The target is an antibiotic biosynthesis monooxygenase from Actinomycetes, or possibly one domain of that protein. Its binding site combines parts of helices and strands with a long, arginine-rich loop.

Target sequence: MIVIAGYHLVDADARDQYVTAFSKMVARARESDGCVHFAITADSVDPGQVNSLEIWQDAETLAQWRKRARAGRTARPRHSVVRHYTTTDGGQLL

The starting binder is a helical miniprotein of 84 residues: GFADDLEELFDNFTIKAAEKVAKKYGVPKETLYKAIITFNHHMQYVPGIKTEEQEKKVVEKIVEFLQKGEAPTLKDLKKFVESN

The predicted pose of the binder on its target:
Amino acid sequence: MIVIAGYHLVDADARDQYVTAFSKMVARARESDGCVHFAITADSVDPGQVNSLEIWQDAETLAQWRKRARAGRTARPRHSVVRHYTTTDGGQLL
Amino acid sequence: GFADDLEELFDNFTIKAAEKVAKKYGVPKETLYKAIITFNHHMQYVPGIKTEEQEKKVVEKIVEFLQKGEAPTLKDLKKFVESN
Repeated sequence: MIVIAGYHLVDADARDQYVTAFSKMVARARESDGCVHFAITADSVDPGQVNSLEIWQDAETLAQWRKRARAGRTARPRHSVVRHYTTTDGGQLL
Repeated sequence: GFADDLEELFDNFTIKAAEKVAKKYGVPKETLYKAIITFNHHMQYVPGIKTEEQEKKVVEKIVEFLQKGEAPTLKDLKKFVESN
């Protein structure tokens, strides 16, 4: 299982536009084989922060998705941190 | 041309469309997939392509790599975008 998580720092006035640029891509990703979870969202604390989280069953399904993962155009963020993790599914907590 | 067909493929990817483009331009299918993945990776994680005109220049650069039988790396695209 692959987790891709991070954040981008953008101007507060441009954050909602930044998030919107990914909305069609995220909708398509959520319908893709092997997509466990996909979200690109405005941060609840920092008005200039955009958070991203992707969870994929395996590298093959992620690679198939990336062939069709066209995002919208955005301004360049001032700062970005995105990391990937390989892990096992611990199951539902609740 | 190649740039236009590649841009359409980025917007509306299917396996059948990609195979047609690869065959039309004599590019190995796996090389084309690698280029598509690299472009989409750049658009999502290293944004800075703000206009359609900037995007077209990046697509044309990708065509140059593909015509040499190569796929650009993420570093190749980042360097090109930063210089243009």

On the target, the stretch from R66 to P77 runs out of a helix and into the loop, carrying positive charges at R66, K67, R68, R70, R73 and R76. Nearby lie the nonpolar I4, F22, M25 and V82 and the acidic E54. The binder meets this surface mainly with its third helix and the loop that follows. All structures and binding effects described here are predicted by computation, and none has been measured. Each variant is compared with the working design, the best so far, which at first is the starting binder.

Y33E, in the binder's third helix, leaves the score about where it was. The tyrosine rests against target K67, and the glutamate keeps that contact while adding a salt bridge. The charges are complementary, but an ion pair must compete with water, and its benefit may only offset the loss of the ring. The working design keeps Y33.

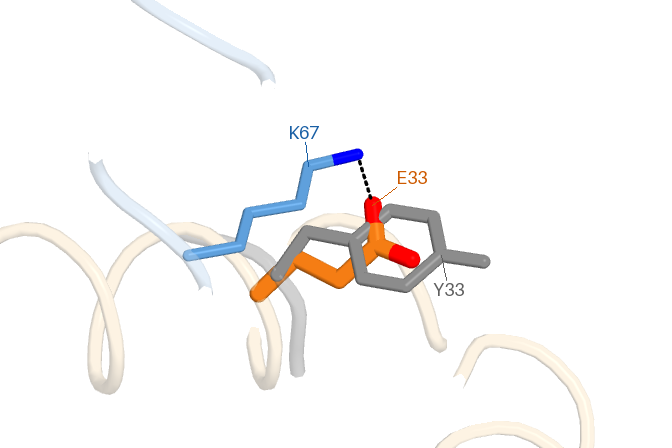
Binder replacement Y33E beside target K67, with the old side chain in gray, the new one in orange and the target in blue. In every panel, a dashed line is a polar contact in that particular model; only those that persist from model to model count as bonds in the text.

F13E is inferior by the score. Binder F13, in the loop after the first helix, lies against target K67 and R68, and with glutamate there the binder cannot be placed reliably. An acid might seem a natural partner for two basic residues, but lysine and arginine also have long hydrocarbon stems, which a ring probably covers better.

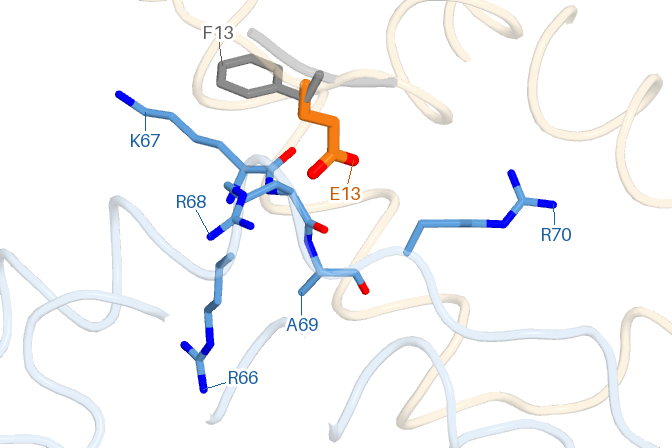
F13E, laid onto the earlier design's pose, with target R66, K67, R68, A69 and R70.

The score ranks F39Y, in the third helix, as inferior to the working design. Binder F39 contacts target R70, whereas the tyrosine variant has no well-defined position on the target. The only chemical addition is a hydroxyl group, which may lack room or a hydrogen-bonding partner.

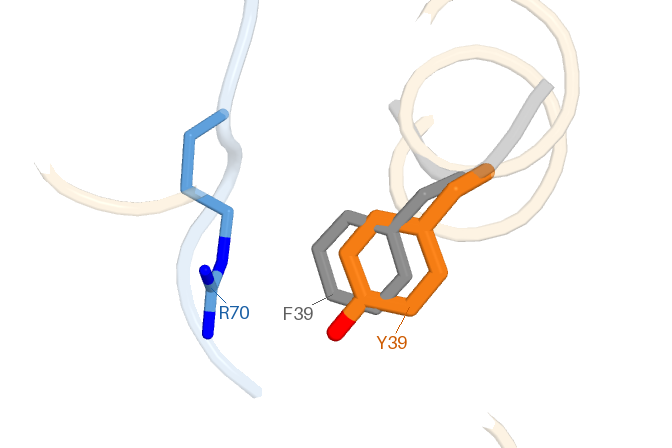
F39Y shown with target R70.

With F13Y, the variant is roughly level with the working design. Tyrosine lies against target K67 and R68 just as phenylalanine does. Set beside the glutamate result, this suggests that the aromatic ring is the useful feature. The hydroxyl brings no evident advantage, and F13 stays.

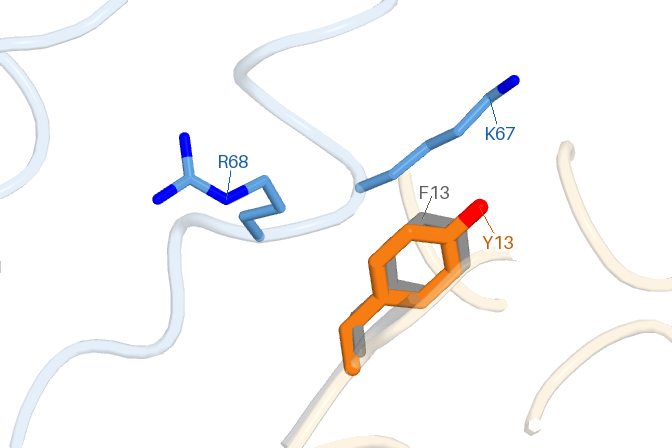
F13Y next to target K67 and R68.

The triple replacement N40V/H41W/T51E gives a variant that is inferior by the score. Binder N40 hydrogen-bonds to the backbone of target R66 and K67 and touches A69, while binder H41 and T51 only graze target R66 and R73, respectively. The variant yields no dependable model of the complex. Valine cannot make asparagine's side-chain hydrogen bonds, which is a plausible cause, but the three effects cannot be separated.

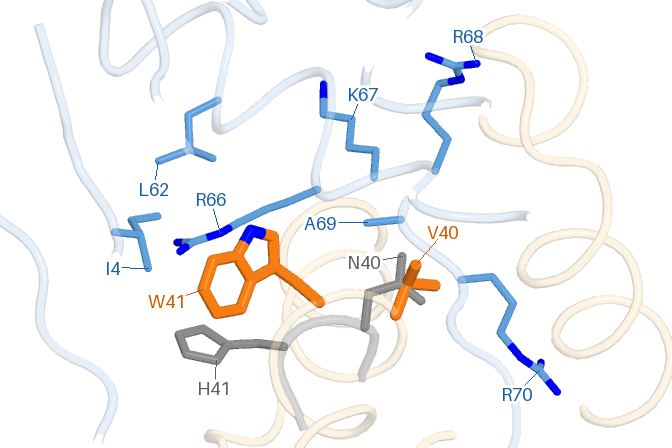
H41W and N40V, laid onto the earlier design's pose, with target I4, L62 and R66 through R70.

T51Y, in the loop after the third helix, also scores as inferior. The threonine makes only marginal contact with target R73, yet with tyrosine the binder's placement becomes uncertain. So slight a contact does not explain the result, although a large ring may fit this binder loop poorly.

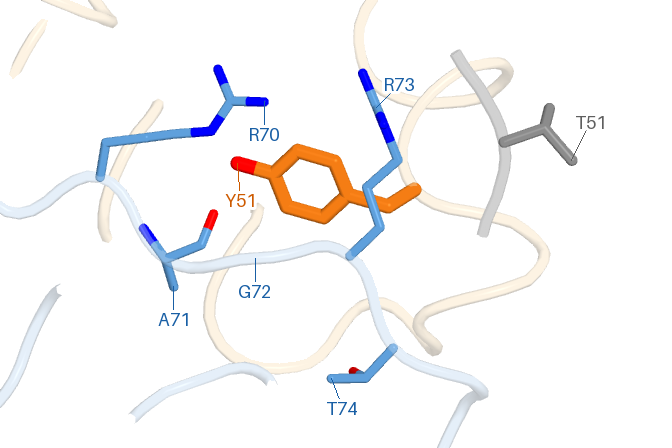
T51Y, superimposed on the earlier design's pose, with target R70 through T74.

By the score, N40F is inferior to the working design. Phenylalanine removes the amide that bonds to the backbone of target R66 and K67 and puts a bulky ring where the asparagine met target A69. No clear binding arrangement emerges. Both variants with a nonpolar residue at binder position 40 fare poorly, consistent with a need for a compact group that can hydrogen-bond to the target's main chain.

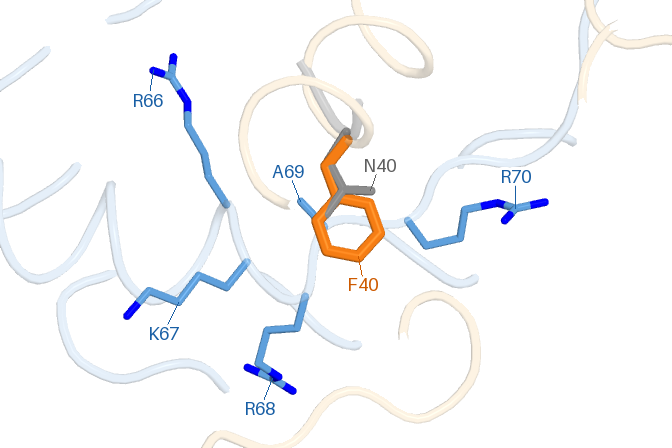
N40F, laid onto the earlier design's pose, with target R66 through R70.

K50E, in the loop after the third helix, is superior by the score. The lysine touches only target A75. The glutamate lies against both T74 and A75 and accepts a hydrogen bond from the backbone of target R76. Reversing the charge probably helps as well, because this part of the target loop is flanked by R73 and R76. The variant becomes the working design.

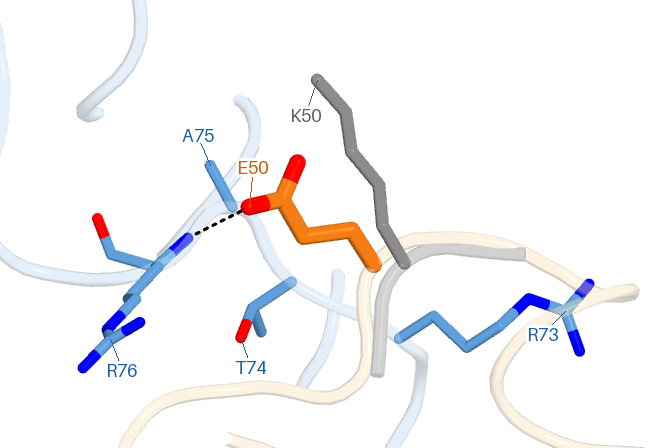
K50E with target R73, T74, A75 and R76.

Against this new working design, F13Y/I37E/E52Q scores as inferior. Binder Y13 still meets target K67 and R68, and E37 meets target R66 and K67 as the isoleucine did, without forming a salt bridge. Binder Q52 settles against target R73, which E52 only brushes in the working design. Elsewhere, the hydrogen bond from binder E50 to the target R76 backbone disappears. That loss may contribute, but this variant cannot assign it to any one replacement, and none is kept.

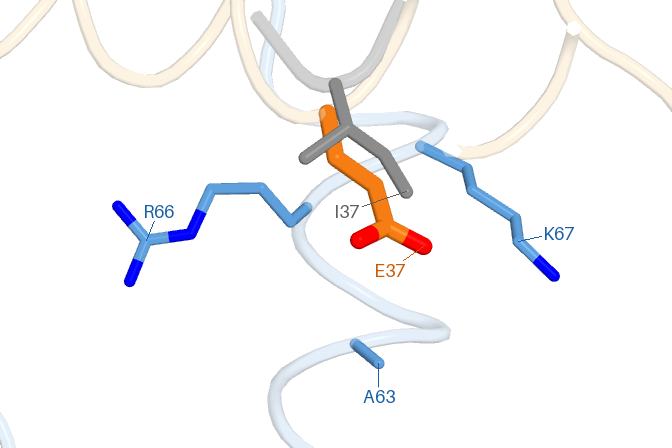
I37E with target A63, R66 and K67.

D11N/E52D/E82K is far inferior by the score. Binder D11, in the first helix, forms a salt bridge with target R70, while binder E52 and E82 scarcely reach target R73 and R76, respectively. The altered binder has no trustworthy placement. Neutralizing one acid and turning another into a base makes it more positive, which should suit an arginine-rich site poorly, though the share of each replacement is unknown.

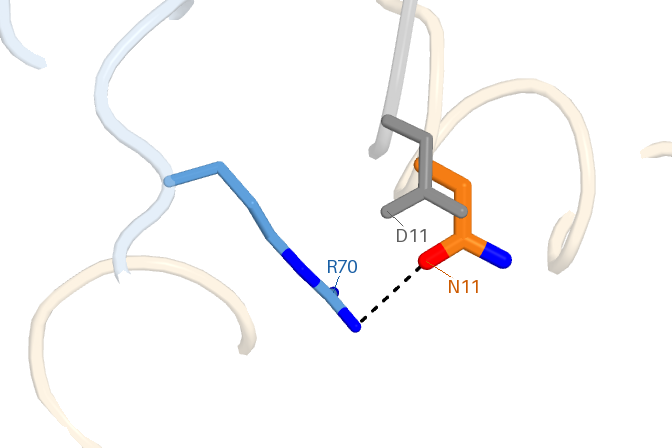
D11N beside target R70.

The single replacement Y45R, in the third helix, produces a variant that scores as far inferior. Binder Y45 does two jobs: its ring lies against target I4 and V82, and its hydroxyl hydrogen-bonds to target E54. Arginine could in principle pair with that glutamate, but the prediction settles on no convincing complex. A charged side chain is probably a poor cover for the nonpolar patch, and target R66 nearby may repel it.

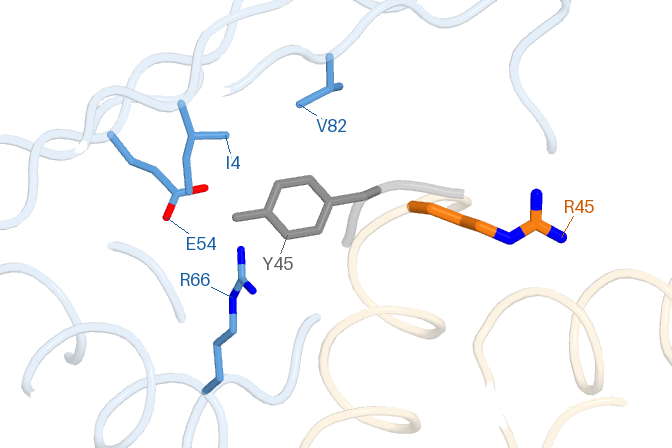
Y45R, superimposed on the earlier design's pose, with target I4, E54, R66 and V82.

E50I ranks as far inferior to the working design. Binder E50 contacts target T74 and A75 and bonds to the R76 backbone, and with isoleucine in its place the binding geometry is unresolved. Isoleucine offers neither a negative charge nor a side-chain hydrogen-bond acceptor. The advantage of glutamate over lysine therefore seems to involve more than removing a positive charge, and E50 is retained.

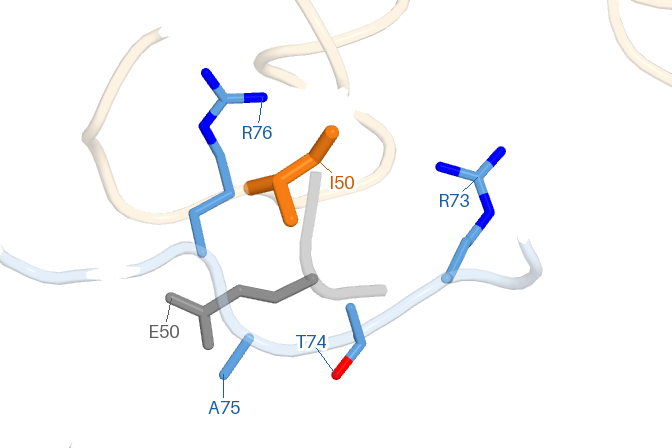
E50I with target R73 through R76.

F13Y, now made alone in the design that carries E50, is inferior by the score. The ring still contacts target K67 and R68, so the differences lie elsewhere: binder E52 gains contact with target R73, and binder E50 loses its bond to the target R76 backbone. The same bond vanishes in F13Y/I37E/E52Q. This may explain why tyrosine is neutral in the starting binder, which has no such bond to lose, although the contacts do not show how the effect travels.

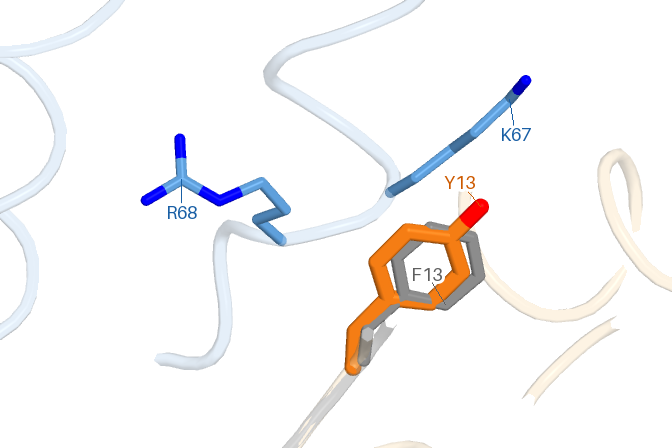
F13Y with target K67 and R68.

P47G, in the loop after the third helix, is far superior by the score. In the working design the proline only skims target R76 and P77, and glycine likewise makes little contact with T74, A75 and R76. The notable change is next door, where binder G48 gains a backbone-to-backbone hydrogen bond with target T74. Proline's ring restricts the main chain, so removing it probably lets the two loops align.

Binder E52 also gains contact with target R73. The improvement comes despite apparent costs: binder Y45 loses contact with target I4, binder E50 loses its bond to the target R76 backbone, and binder K78 comes near the like charge of that arginine. G47 joins E50 in the working design.

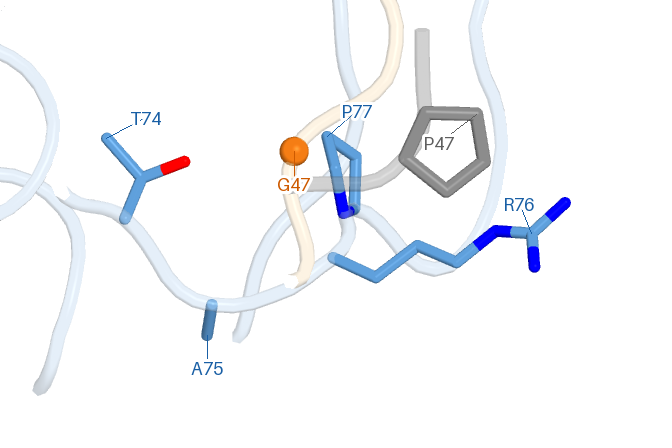
P47G with target T74, A75, R76 and P77.

The score places M43F/E50Y/K78Q as far inferior. In the working design, binder M43 lies against target A71 and R73, binder E50 touches target A75, and binder K78 sits close to target R76. The variant cannot be positioned with any certainty. Glutamine should ease the repulsion at position 78, but any benefit may be overwhelmed by exchanging flexible methionine for a rigid ring, by losing the acid at position 50, or by both. None of the three is carried forward.

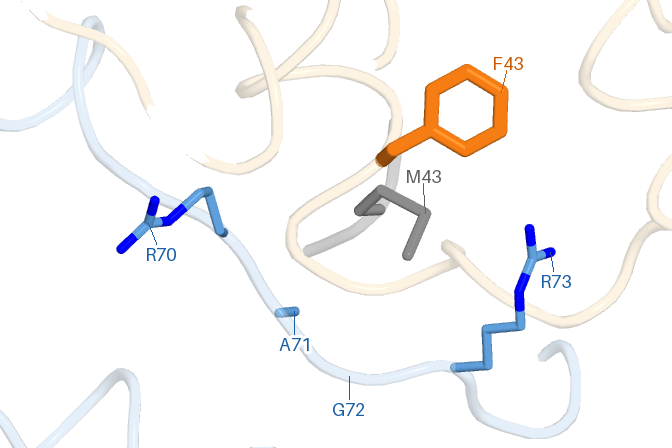
M43F with target R70, A71, G72 and R73.

E55D, in the fourth helix, is inferior by the score. The shorter acid keeps the salt bridges to target R70 and R73 and also rests against R73. Elsewhere, binder E7 gains a salt bridge with target R70 and binder Y45 regains target I4, while binder E52 loses its contact with target R73. These contacts do not readily explain the decline, and they show that an extra ion pair need not mean stronger predicted binding. E55 stays.

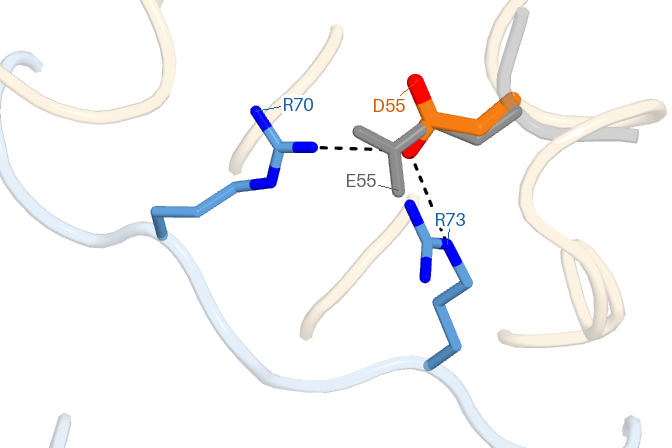
E55D with target R70 and R73.

F10I/Y33E/H41M scores as superior to the working design. Binder position 10 hardly contacts target R70 with either side chain. Binder E33 adds a salt bridge to the existing contact with target K67. Binder H41, which in the working design both touches and hydrogen-bonds to target R66, gives way to a methionine that keeps only the packing. Binder Y45 now hydrogen-bonds to that arginine and regains target I4, binder E82 meets target R76, and binder F39 loses contact with target R70.

Methionine may leave target R66 free to pair with binder Y45, but no single replacement can take the credit. Y33E alone is neutral in the starting binder, and the other two are not tested separately. All three enter the working design.

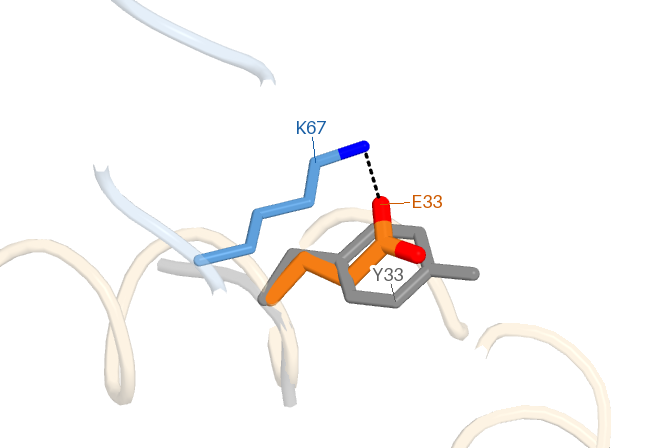
Y33E shown with target K67.

G47S is about equal to the working design by the score. Serine keeps glycine's faint contacts with target T74, A75 and R76 and adds equally faint ones with Y18, F22 and P77. Binder I49 gains a main-chain hydrogen bond with target T74, without evident benefit. The tolerance of serine suggests that freedom from proline's constraint matters more here than glycine itself. The working design keeps G47.

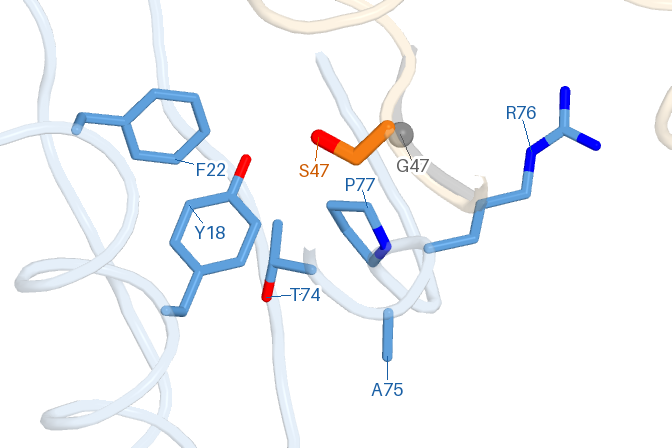
G47S with target Y18, F22 and T74 through P77.

The best design overall carries F10I/Y33E/H41M/P47G/K50E. It is far superior to the starting binder by the score, and its interface is predicted with confidence.

Final sequence: GFADDLEELIDNFTIKAAEKVAKKYGVPKETLEKAIITFNMHMQYVGGIETEEQEKKVVEKIVEFLQKGEAPTLKDLKKFVESN

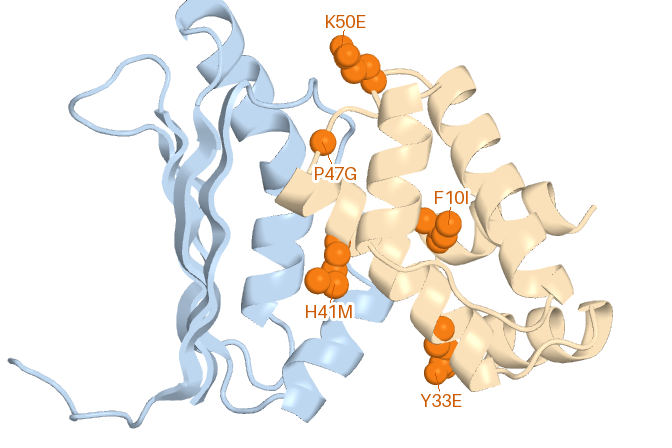
The whole final complex, with the target in pale blue, the binder in pale orange and the side chains that differ from the start as orange spheres.

Against this target, the predictions favor a binder whose third helix combines packing with well-placed hydrogen bonds. A compact amide at binder position 40 engages the backbone of target R66 and K67, and a tyrosine at 45 covers target I4 and V82 while bonding to E54 and R66. Binder Q44, never varied, contacts target F22, M25 and E54. Binder F13, I36, I37, M41 and M43 supply nonpolar surface along the target's basic stretch.

Around this core the predictions favor acids: glutamate at binder position 50 beside the target loop, binder D11 and E55 for target R70, E55 again for target R73, and binder E33 and E82 for target K67 and R76, respectively. They also favor a small residue, glycine or serine, at binder position 47, with the neighboring backbone bonded to target T74. They disfavor proline at 47, arginine at 45, lysine or isoleucine at 50, nonpolar residues at 40, a shorter acid at 55, and tyrosine at 39 or 51. At position 13, phenylalanine is the safest of the residues tried, which suggests that even on this positive surface a well-packed ring should not be traded for a negative charge.